# Reading the interface of a minibinder for RsfS

The target is the ribosomal silencing factor RsfS from Cyanobacteriota.

Target sequence: MLDQTQIQYTTNSPSTVGTSPDETRPLALTIAQAAEDRKGDNIVLLRVSEVCYLADYFVIVTGFSNVQVRAISAEIADQVEEQWQRLPLRVEGQSDASWVVMDYGDVIVHILKPQEREFYNLEAFWGHAERINFSTAPRG

Starting binder sequence: MTEQERRYAEGKAPVRALMQGFYAIDPVIRRLAEAAAGRGDHARERALKRLLYLVYRDTLRGMMAVREALQ

In silico complex, binder last:
């Protein structure tokens, strides 16, 4: 059973035809929530399955420092392992941590410092993918 | 514009070119993999997806190298 989510959908995408449970979307949402739990900034999900053969989703998040980028990566790995019993297939850039890539196969996670996120501008290359803006209900 | 700001801006073009290269390759690999799958050749389908991952990984590493070279 898909877990309940704390995520309030704010979508600018058109309605998708043939919408059914997307088994990859709950994983992408778990990743986004883990990033939020470690104060990840500007969390964006891109549904790239129709425009990219490599993966179904990209999750892009900003960490403000190398330490925070590593912490976000570790929290994502911990929560995905706990909730999904999955480990990343590959992790790139973890030692420097200005840009960390976590490859789960069906979801690819990009964790970048602000200057790196602006410099690489990955979102522009995928600008025609369905964008899912991630926001959480207030905790309080 | 400072010289540092100019070097930073000039680094964006090669980064863009690398990602555009991946973007151009992705649909070609998709078509080949789907054709292999349609013929039941799932070993070739998997090999092509693996190739695409390797192209992506090397693209990311190239982009990181451009950033490092501009520091």
């Amino acid at each position: 059973m898909l877990d309940q989510t704390q995520i309030q959908y704010t979508t600018n995408s058109p309605s998708t035809v043939g919408t059914s449970p997307d088994e990859t979307r709950p994983l992408a949402l778990t990743i986004a929530q883990a990033a939020e739990d470690r104060k990840g900034d500007n969390i964006v999900l891109l549904r790239v399955s129709e425009v990219c053969y490599l993966a179904d989703y990209f999750v892009i998040v900003t960490g403000f420092s190398n330490v925070q980028v590593r912490a976000i990566s570790a929290e994502i790995a911990d929560q995905v392992e706990e909730q999904w019993q999955r480990l990343p297939l590959r992790v790139e850039g973890q030692s420097d941590a200005s840009w960390v890539v976590m490859d789960y196969g069906d979801v690819i996670v990009h964790i970048l410092k602000p200057q790196e996120r602006e410099f690489y501008n990955l979102e522009a290359f995928w600008g025609h993918a369905e964008r899912i803006n991630f926001s959480t209900a207030p905790r309080g | 514009m400072t010289e540092q700001e100019r070097r930073y801006a000039e680094g964006k073009a090669p980064v863009r070119a690398l990602m555009q290269g991946f973007y151009a390759i992705d649909p070609v690999i998709r078509r080949l993999a789907e054709a292999a799958a349609g013929r039941g050749d799932h070993a070739r389908e998997r090999a092509l997806k693996r190739l695409l991952y390797l192209v992506y990984r090397d693209t990311l590493r190239g982009m990181m190298a451009v950033r490092e070279a501009l520091q």

All structures and binding outcomes here are computed, and none has been measured.

## Target F119 and the Y53 loop

Round 1 makes the substitution Y8I in binder helix 1, and with it the binder is predicted to hold the target more loosely. Y8 lies against target Q115, E118 and F119 and hydrogen-bonds to E118 and the Q115 backbone. Isoleucine only grazes F119, and the salt bridge from binder K12 to E118 goes too, suggesting a need for reach and a polar tip. The starting design remains the parent, meaning the best design so far.

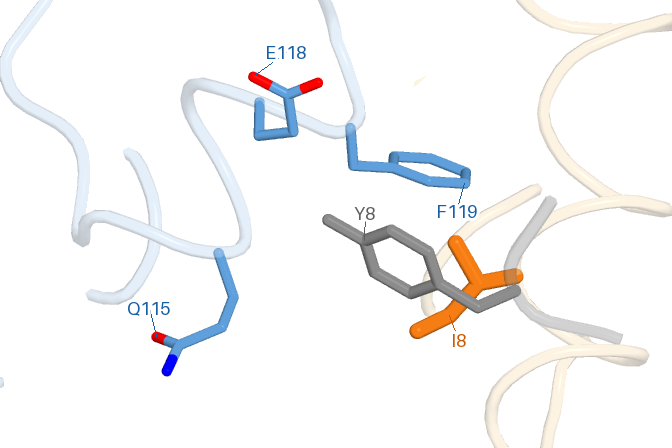
Y8I beside target Q115, E118 and F119, with the old side chain gray, the new one orange and target residues blue. Each close-up shows one of several predicted models, with close polar atoms joined by dashes; the discussion ignores those that don't recur across predictions.

Round 2 tries K49Y in helix 2, and the parent is predicted to remain the far better binder. K49 rests on target loop residues Y53 and L54. The variant cannot be placed reliably on the target, so it is only a guess that a rigid ring fits worse than a flexible lysine.

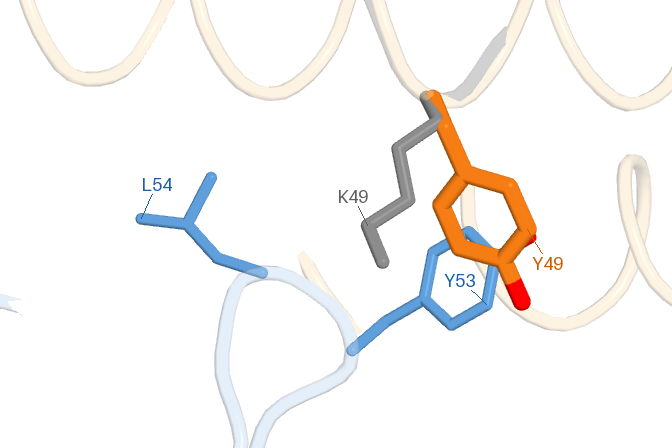
K49Y laid onto the parent's pose, with target Y53 and L54.

In round 3, the binder with R67Y falls far short of the parent in predicted binding. R67 hydrogen-bonds to target Q115, forms a salt bridge with E116 and leans on F119 and Y120. The variant has no trustworthy pose to show what becomes of those contacts.

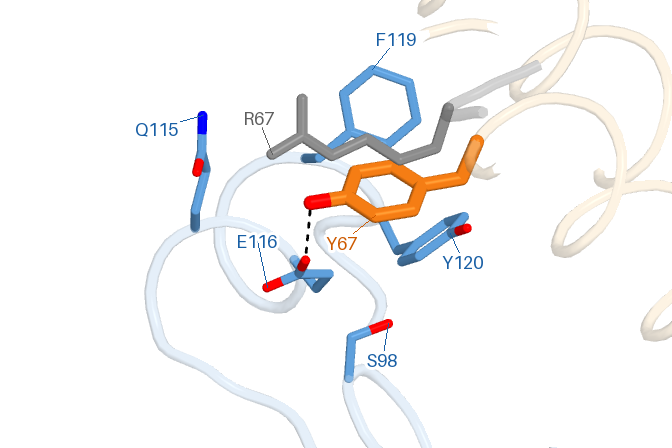
R67Y with target Q115, E116, F119 and Y120.

Round 4 combines R16F, R61K and R67Q, which on this prediction would make binding much weaker. In the parent, R16 lies on target F125, while R61 and R67 pair with target E92 and E116, respectively. The variant's placement is uncertain, and no single substitution can be blamed.

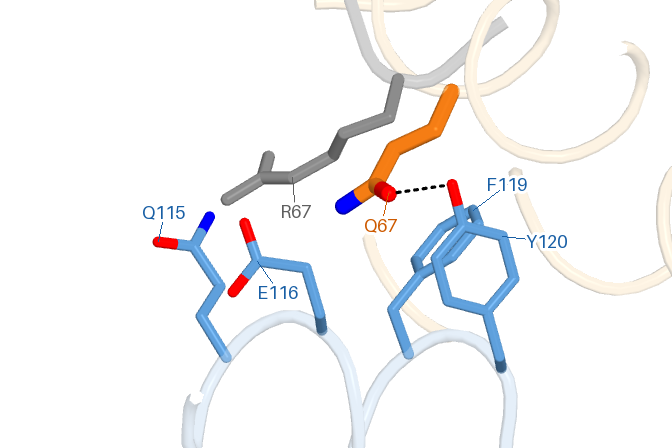
R67Q with target Q115, E116, F119 and Y120.

## Helix 2, the target's strands and their surroundings

Round 5 changes the binder's own Y53, and as I read the prediction, Y53W is a large gain for binding. The tyrosine touches target L54 and R90 and hydrogen-bonds to R90. Tryptophan gives up that bond but keeps both neighbours and reaches strand residues V101, D103 and I108. Its larger ring probably covers this surface better. Binder Y56 also settles against target H110, although binder Y8 loses its bond to the Q115 backbone and binder M63 leaves W99. Y53W is carried forward.

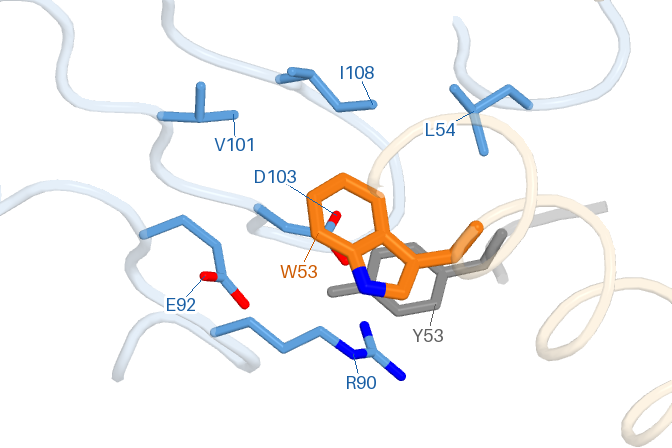
Y53W with target L54, R90, V101, D103 and I108.

Round 6 brings Y8K, F22Y and W53D, predicted to render the binder far less potent than the parent. Before the change, Y8 meets target E118 and F119, F22 meets L54 and W126, and W53 covers the strands. No dependable pose emerges afterwards. A small acid near target D103 is a plausible problem, but its effect is not isolated.

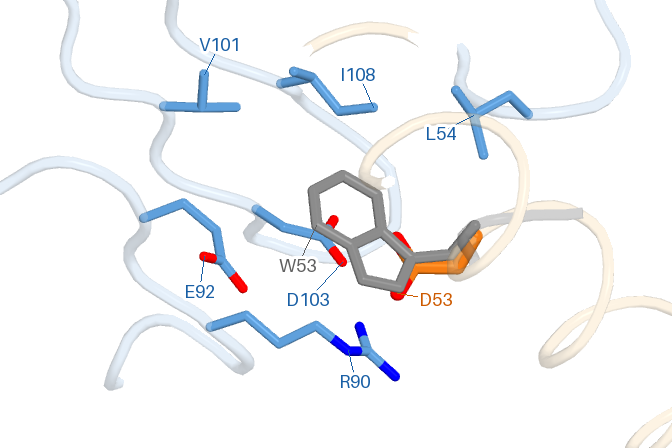
W53D laid onto the parent's pose, with target L54, R90, V101, D103 and I108.

With L60I in round 7, the binder is expected to bind about as before. Leucine touches target W99. The branched isoleucine touches both W99 and V101, and binder M63 regains W99. These added contacts bring no clear benefit, so L60 stays.

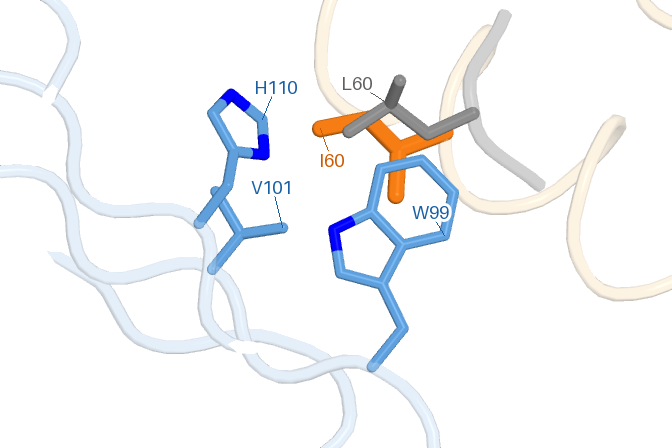
L60I with target W99, V101 and H110.

Round 8 tries K49F, which leaves the parent the better predicted binder by a wide margin. Phenylalanine still meets target Y53 and L54, and some packing is added elsewhere, while binder D26 loses a hydrogen bond to the L54 backbone. The contacts hardly explain so large a drop, but together with K49Y it suggests that this position suits lysine much better than an aromatic ring.

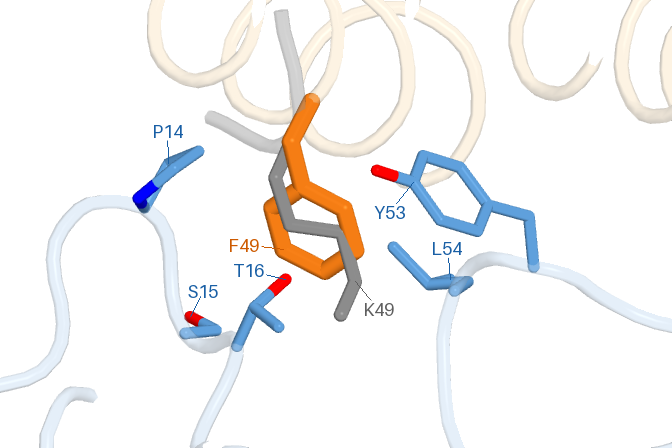
K49F with target P14, S15, T16, Y53 and L54.

In round 9, the binder with Y8N, R57Y and L60I is predicted to underperform the parent badly. N8 loses target E118 and only brushes F119. Y57 trades target E92 for R90 and a hydrogen bond to D103. Meanwhile, binder W53 loses R90, and binder R61 ends up near that like charge. Since L60I alone is neutral, suspicion falls on the other substitutions or on the combination.

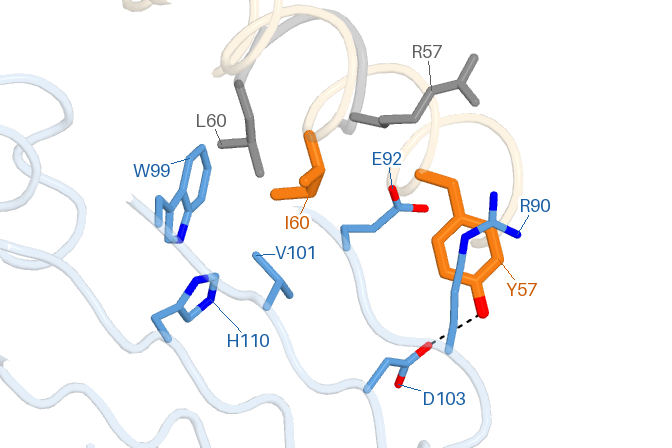
L60I and R57Y with target R90, E92, W99, V101 and D103.

Round 10 is M63L, which on this prediction would weaken binding. Methionine rests on target Y120, whereas leucine touches both Y120 and W99, with further contacts gained by binder K12 and M19. The contacts do not explain the loss, and M63 stays.

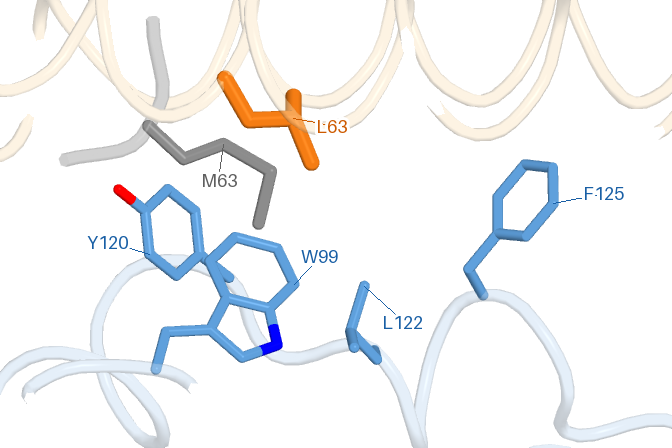
M63L with target W99, Y120, L122 and F125.

Round 11 introduces R50E, which I read as a predicted gain for binding. R50 scarcely reaches target R90, while E50 forms a salt bridge with it, and binder W53 picks up target E92. Replacing a like charge with an opposite one is the likely reason. E50 joins W53 in the parent.

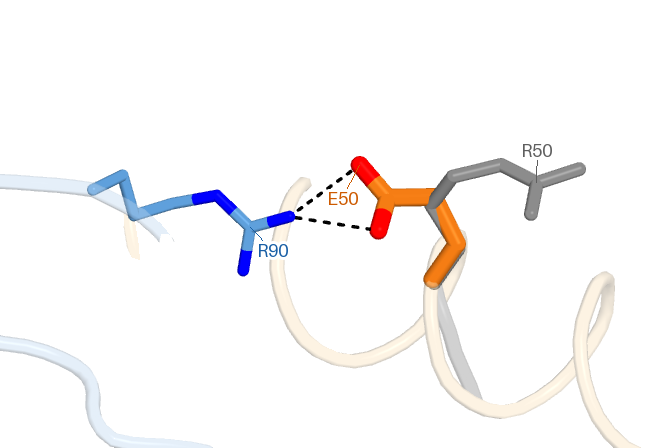
R50E with target R90.

## The aromatic surface of target W99, F119 and W126

Round 12 combines Y23Q, M64I and L70V, predicted to make the binder more potent than the parent. Y23 lies on target F125 and W126 and hydrogen-bonds to H128, whereas Q23 keeps W126 and bonds to the F125 backbone. I64 retains methionine's contact with target W99, and V70 sits against F119, which leucine only skims. Binder W53 loses target I108. The credit cannot be divided, and all three substitutions are carried forward.

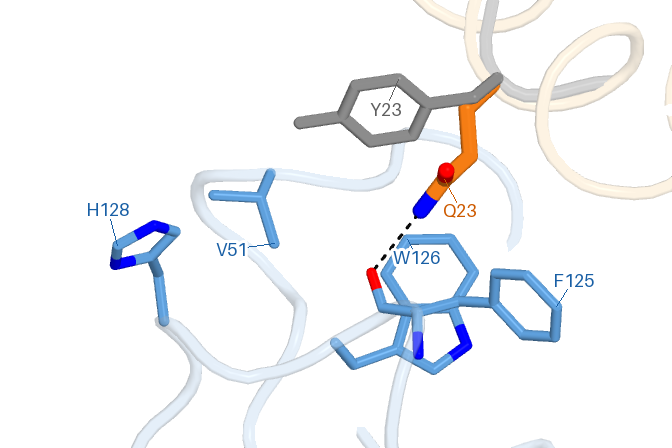
Y23Q with target V51, F125, W126 and H128.

Once A33V, R61P and I64M are made in round 13, the binder is predicted to bind far more loosely. The parent's residues contact target Y53, E92 and W99, respectively, but the variant finds no convincing placement. Proline is my suspect, since it removes a salt-bridging side chain and tends to break helices, though it is not tested alone.

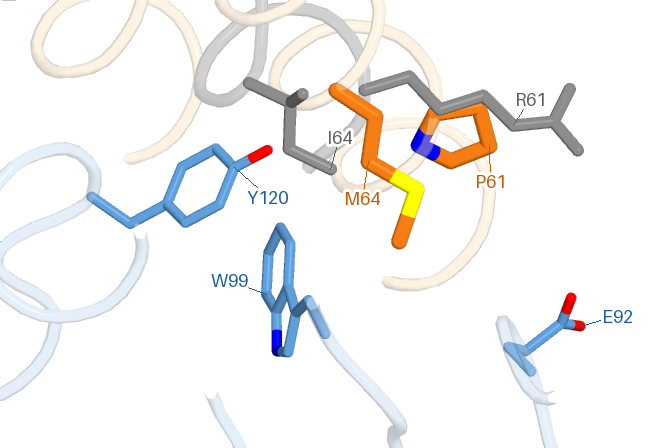
I64M and R61P with target E92, W99 and Y120.

Round 14 tries Y8R, and the parent is expected to be roughly matched as a binder. Arginine keeps the contact with target F119, replaces the hydrogen bond to E118 with a salt bridge and bonds to the Q115 backbone. Set beside Y8I, this supports a preference for a long side chain with a polar end. Y8 stays.

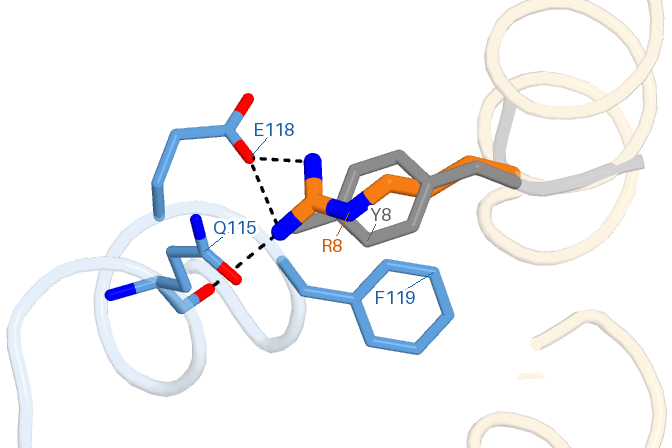
Y8R with target Q115, E118 and F119.

In round 15, the binder with L60Y about matches the parent in predicted binding. Tyrosine extends leucine's contact with target W99 to E92 and V101 and hydrogen-bonds to the W99 backbone. Losses elsewhere may offset this, including binder Y56's contact with target I108. L60 is kept.

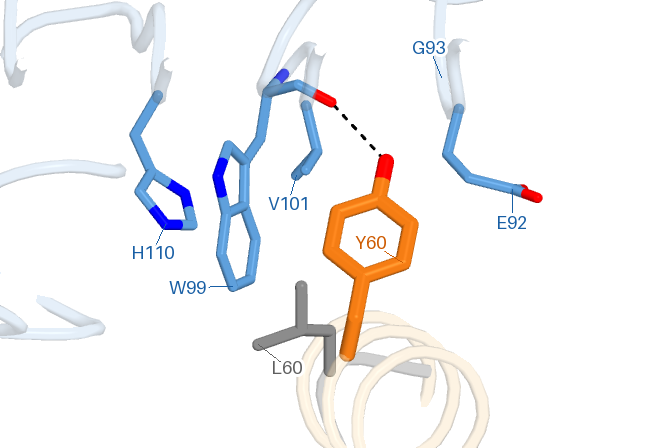
L60Y with target E92, W99, V101 and H110.

## Target Y53 and the E116 helix

Round 16 is A33G, which on this prediction would make binding little different. Alanine rests on target Y53, and glycine hardly reaches it. Binder D26 also loses its bond to the target L54 backbone, so losing that bond probably does not by itself explain K49F. The parent keeps A33.

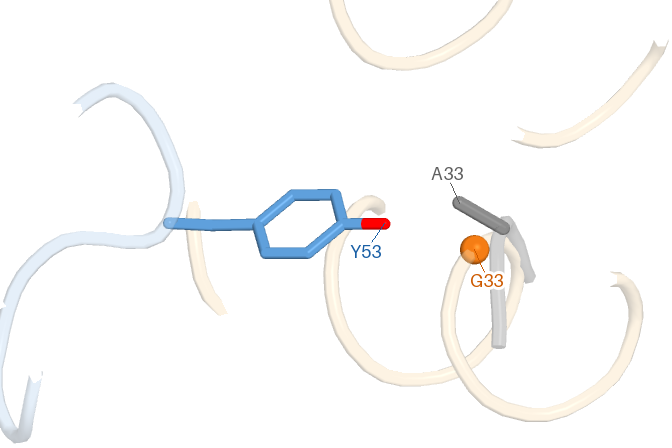
A33G with target Y53.

Round 17 tries R30S, which I take to be a non-event for predicted binding. Serine still touches target Y53 but loses arginine's hydrogen bonds to the S49 and C52 backbones. Those bonds may be dispensable, or a new one from binder K49 to the target L54 backbone may compensate. R30 stays.

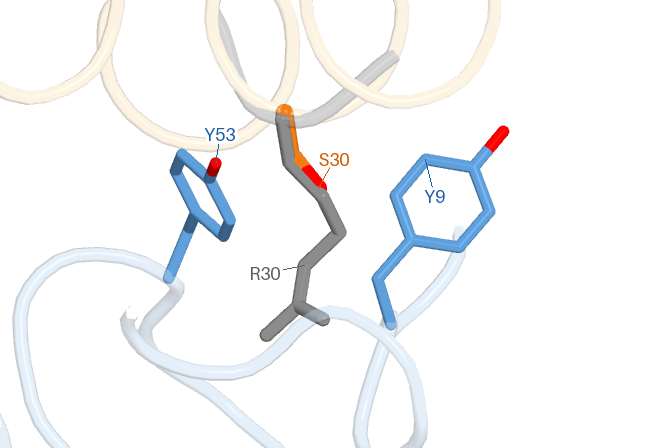
R30S with target Y9 and Y53, the old binder laid onto the new pose.

Round 18 applies R67Y to the current parent, and is predicted to leave the binder about equally potent. Tyrosine loses the salt bridge to target E116 but still lies against E116, F119 and Y120, and it hydrogen-bonds to Q115. The same substitution is a large loss in round 3, so perhaps the changes adopted since make the interface less reliant on this arginine. R67 is retained.

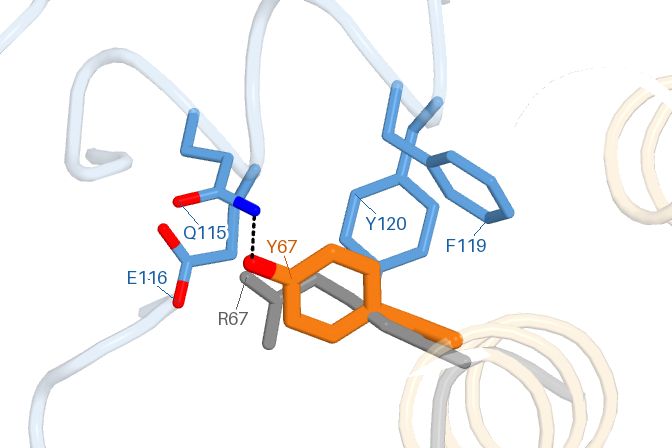
R67Y beside target Q115, E116, F119 and Y120.

With I29V in round 19, the binder is expected to bind much as before. Both side chains rest on target Y53, and binder W53 regains target I108. The smaller branched residue appears sufficient, but the parent keeps I29.

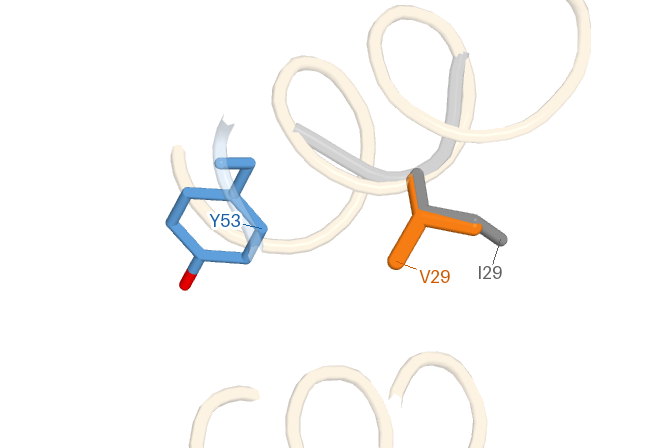
I29V with target Y53.

## The whole interface

The best design is the one from round 12. It carries Y23Q, R50E, Y53W, M64I and L70V, has a confidently modelled interface, and is predicted to bind far better than the start.

Final binder sequence: MTEQERRYAEGKAPVRALMQGFQAIDPVIRRLAEAAAGRGDHARERALKELLWLVYRDTLRGMIAVREAVQ

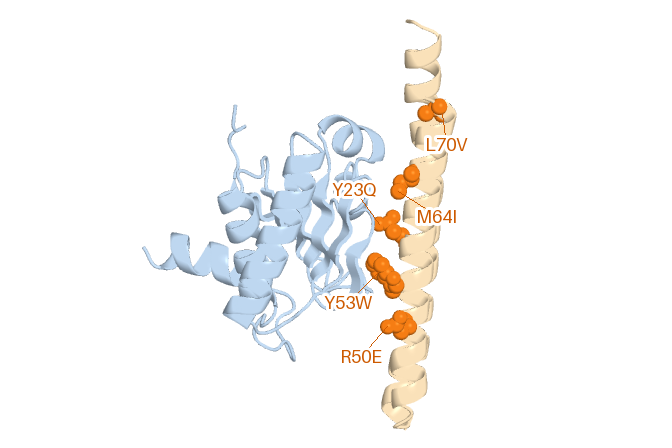
The final complex, with the target pale blue, the binder pale orange and side chains that differ from the start as orange spheres.

The predictions most clearly favor tryptophan at binder position 53, against target L54 and the strands, and glutamate at 50, opposite target R90. They also favor Q23, I64 and V70 as a set. Position 8 does best with a long, polar-tipped residue, tyrosine or arginine, that reaches target E118 and F119. Lysine is preferred at 49, and methionine over leucine at 63. Binder V15, M19, L52 and Y56 supply further packing in the model, though they are never varied.

Binder positions 29, 30, 33 and 60 tolerate the single substitutions tried, while 67 accepts tyrosine only in the later background. The predictions argue against aromatic rings at 49 and isoleucine at 8 and, less certainly because they come in combinations, aspartate at 53 and proline at 61. Extra contacts alone are a poor guide: what the predictions reward here is a broad ring over the target's strands with a complementary charge beside it.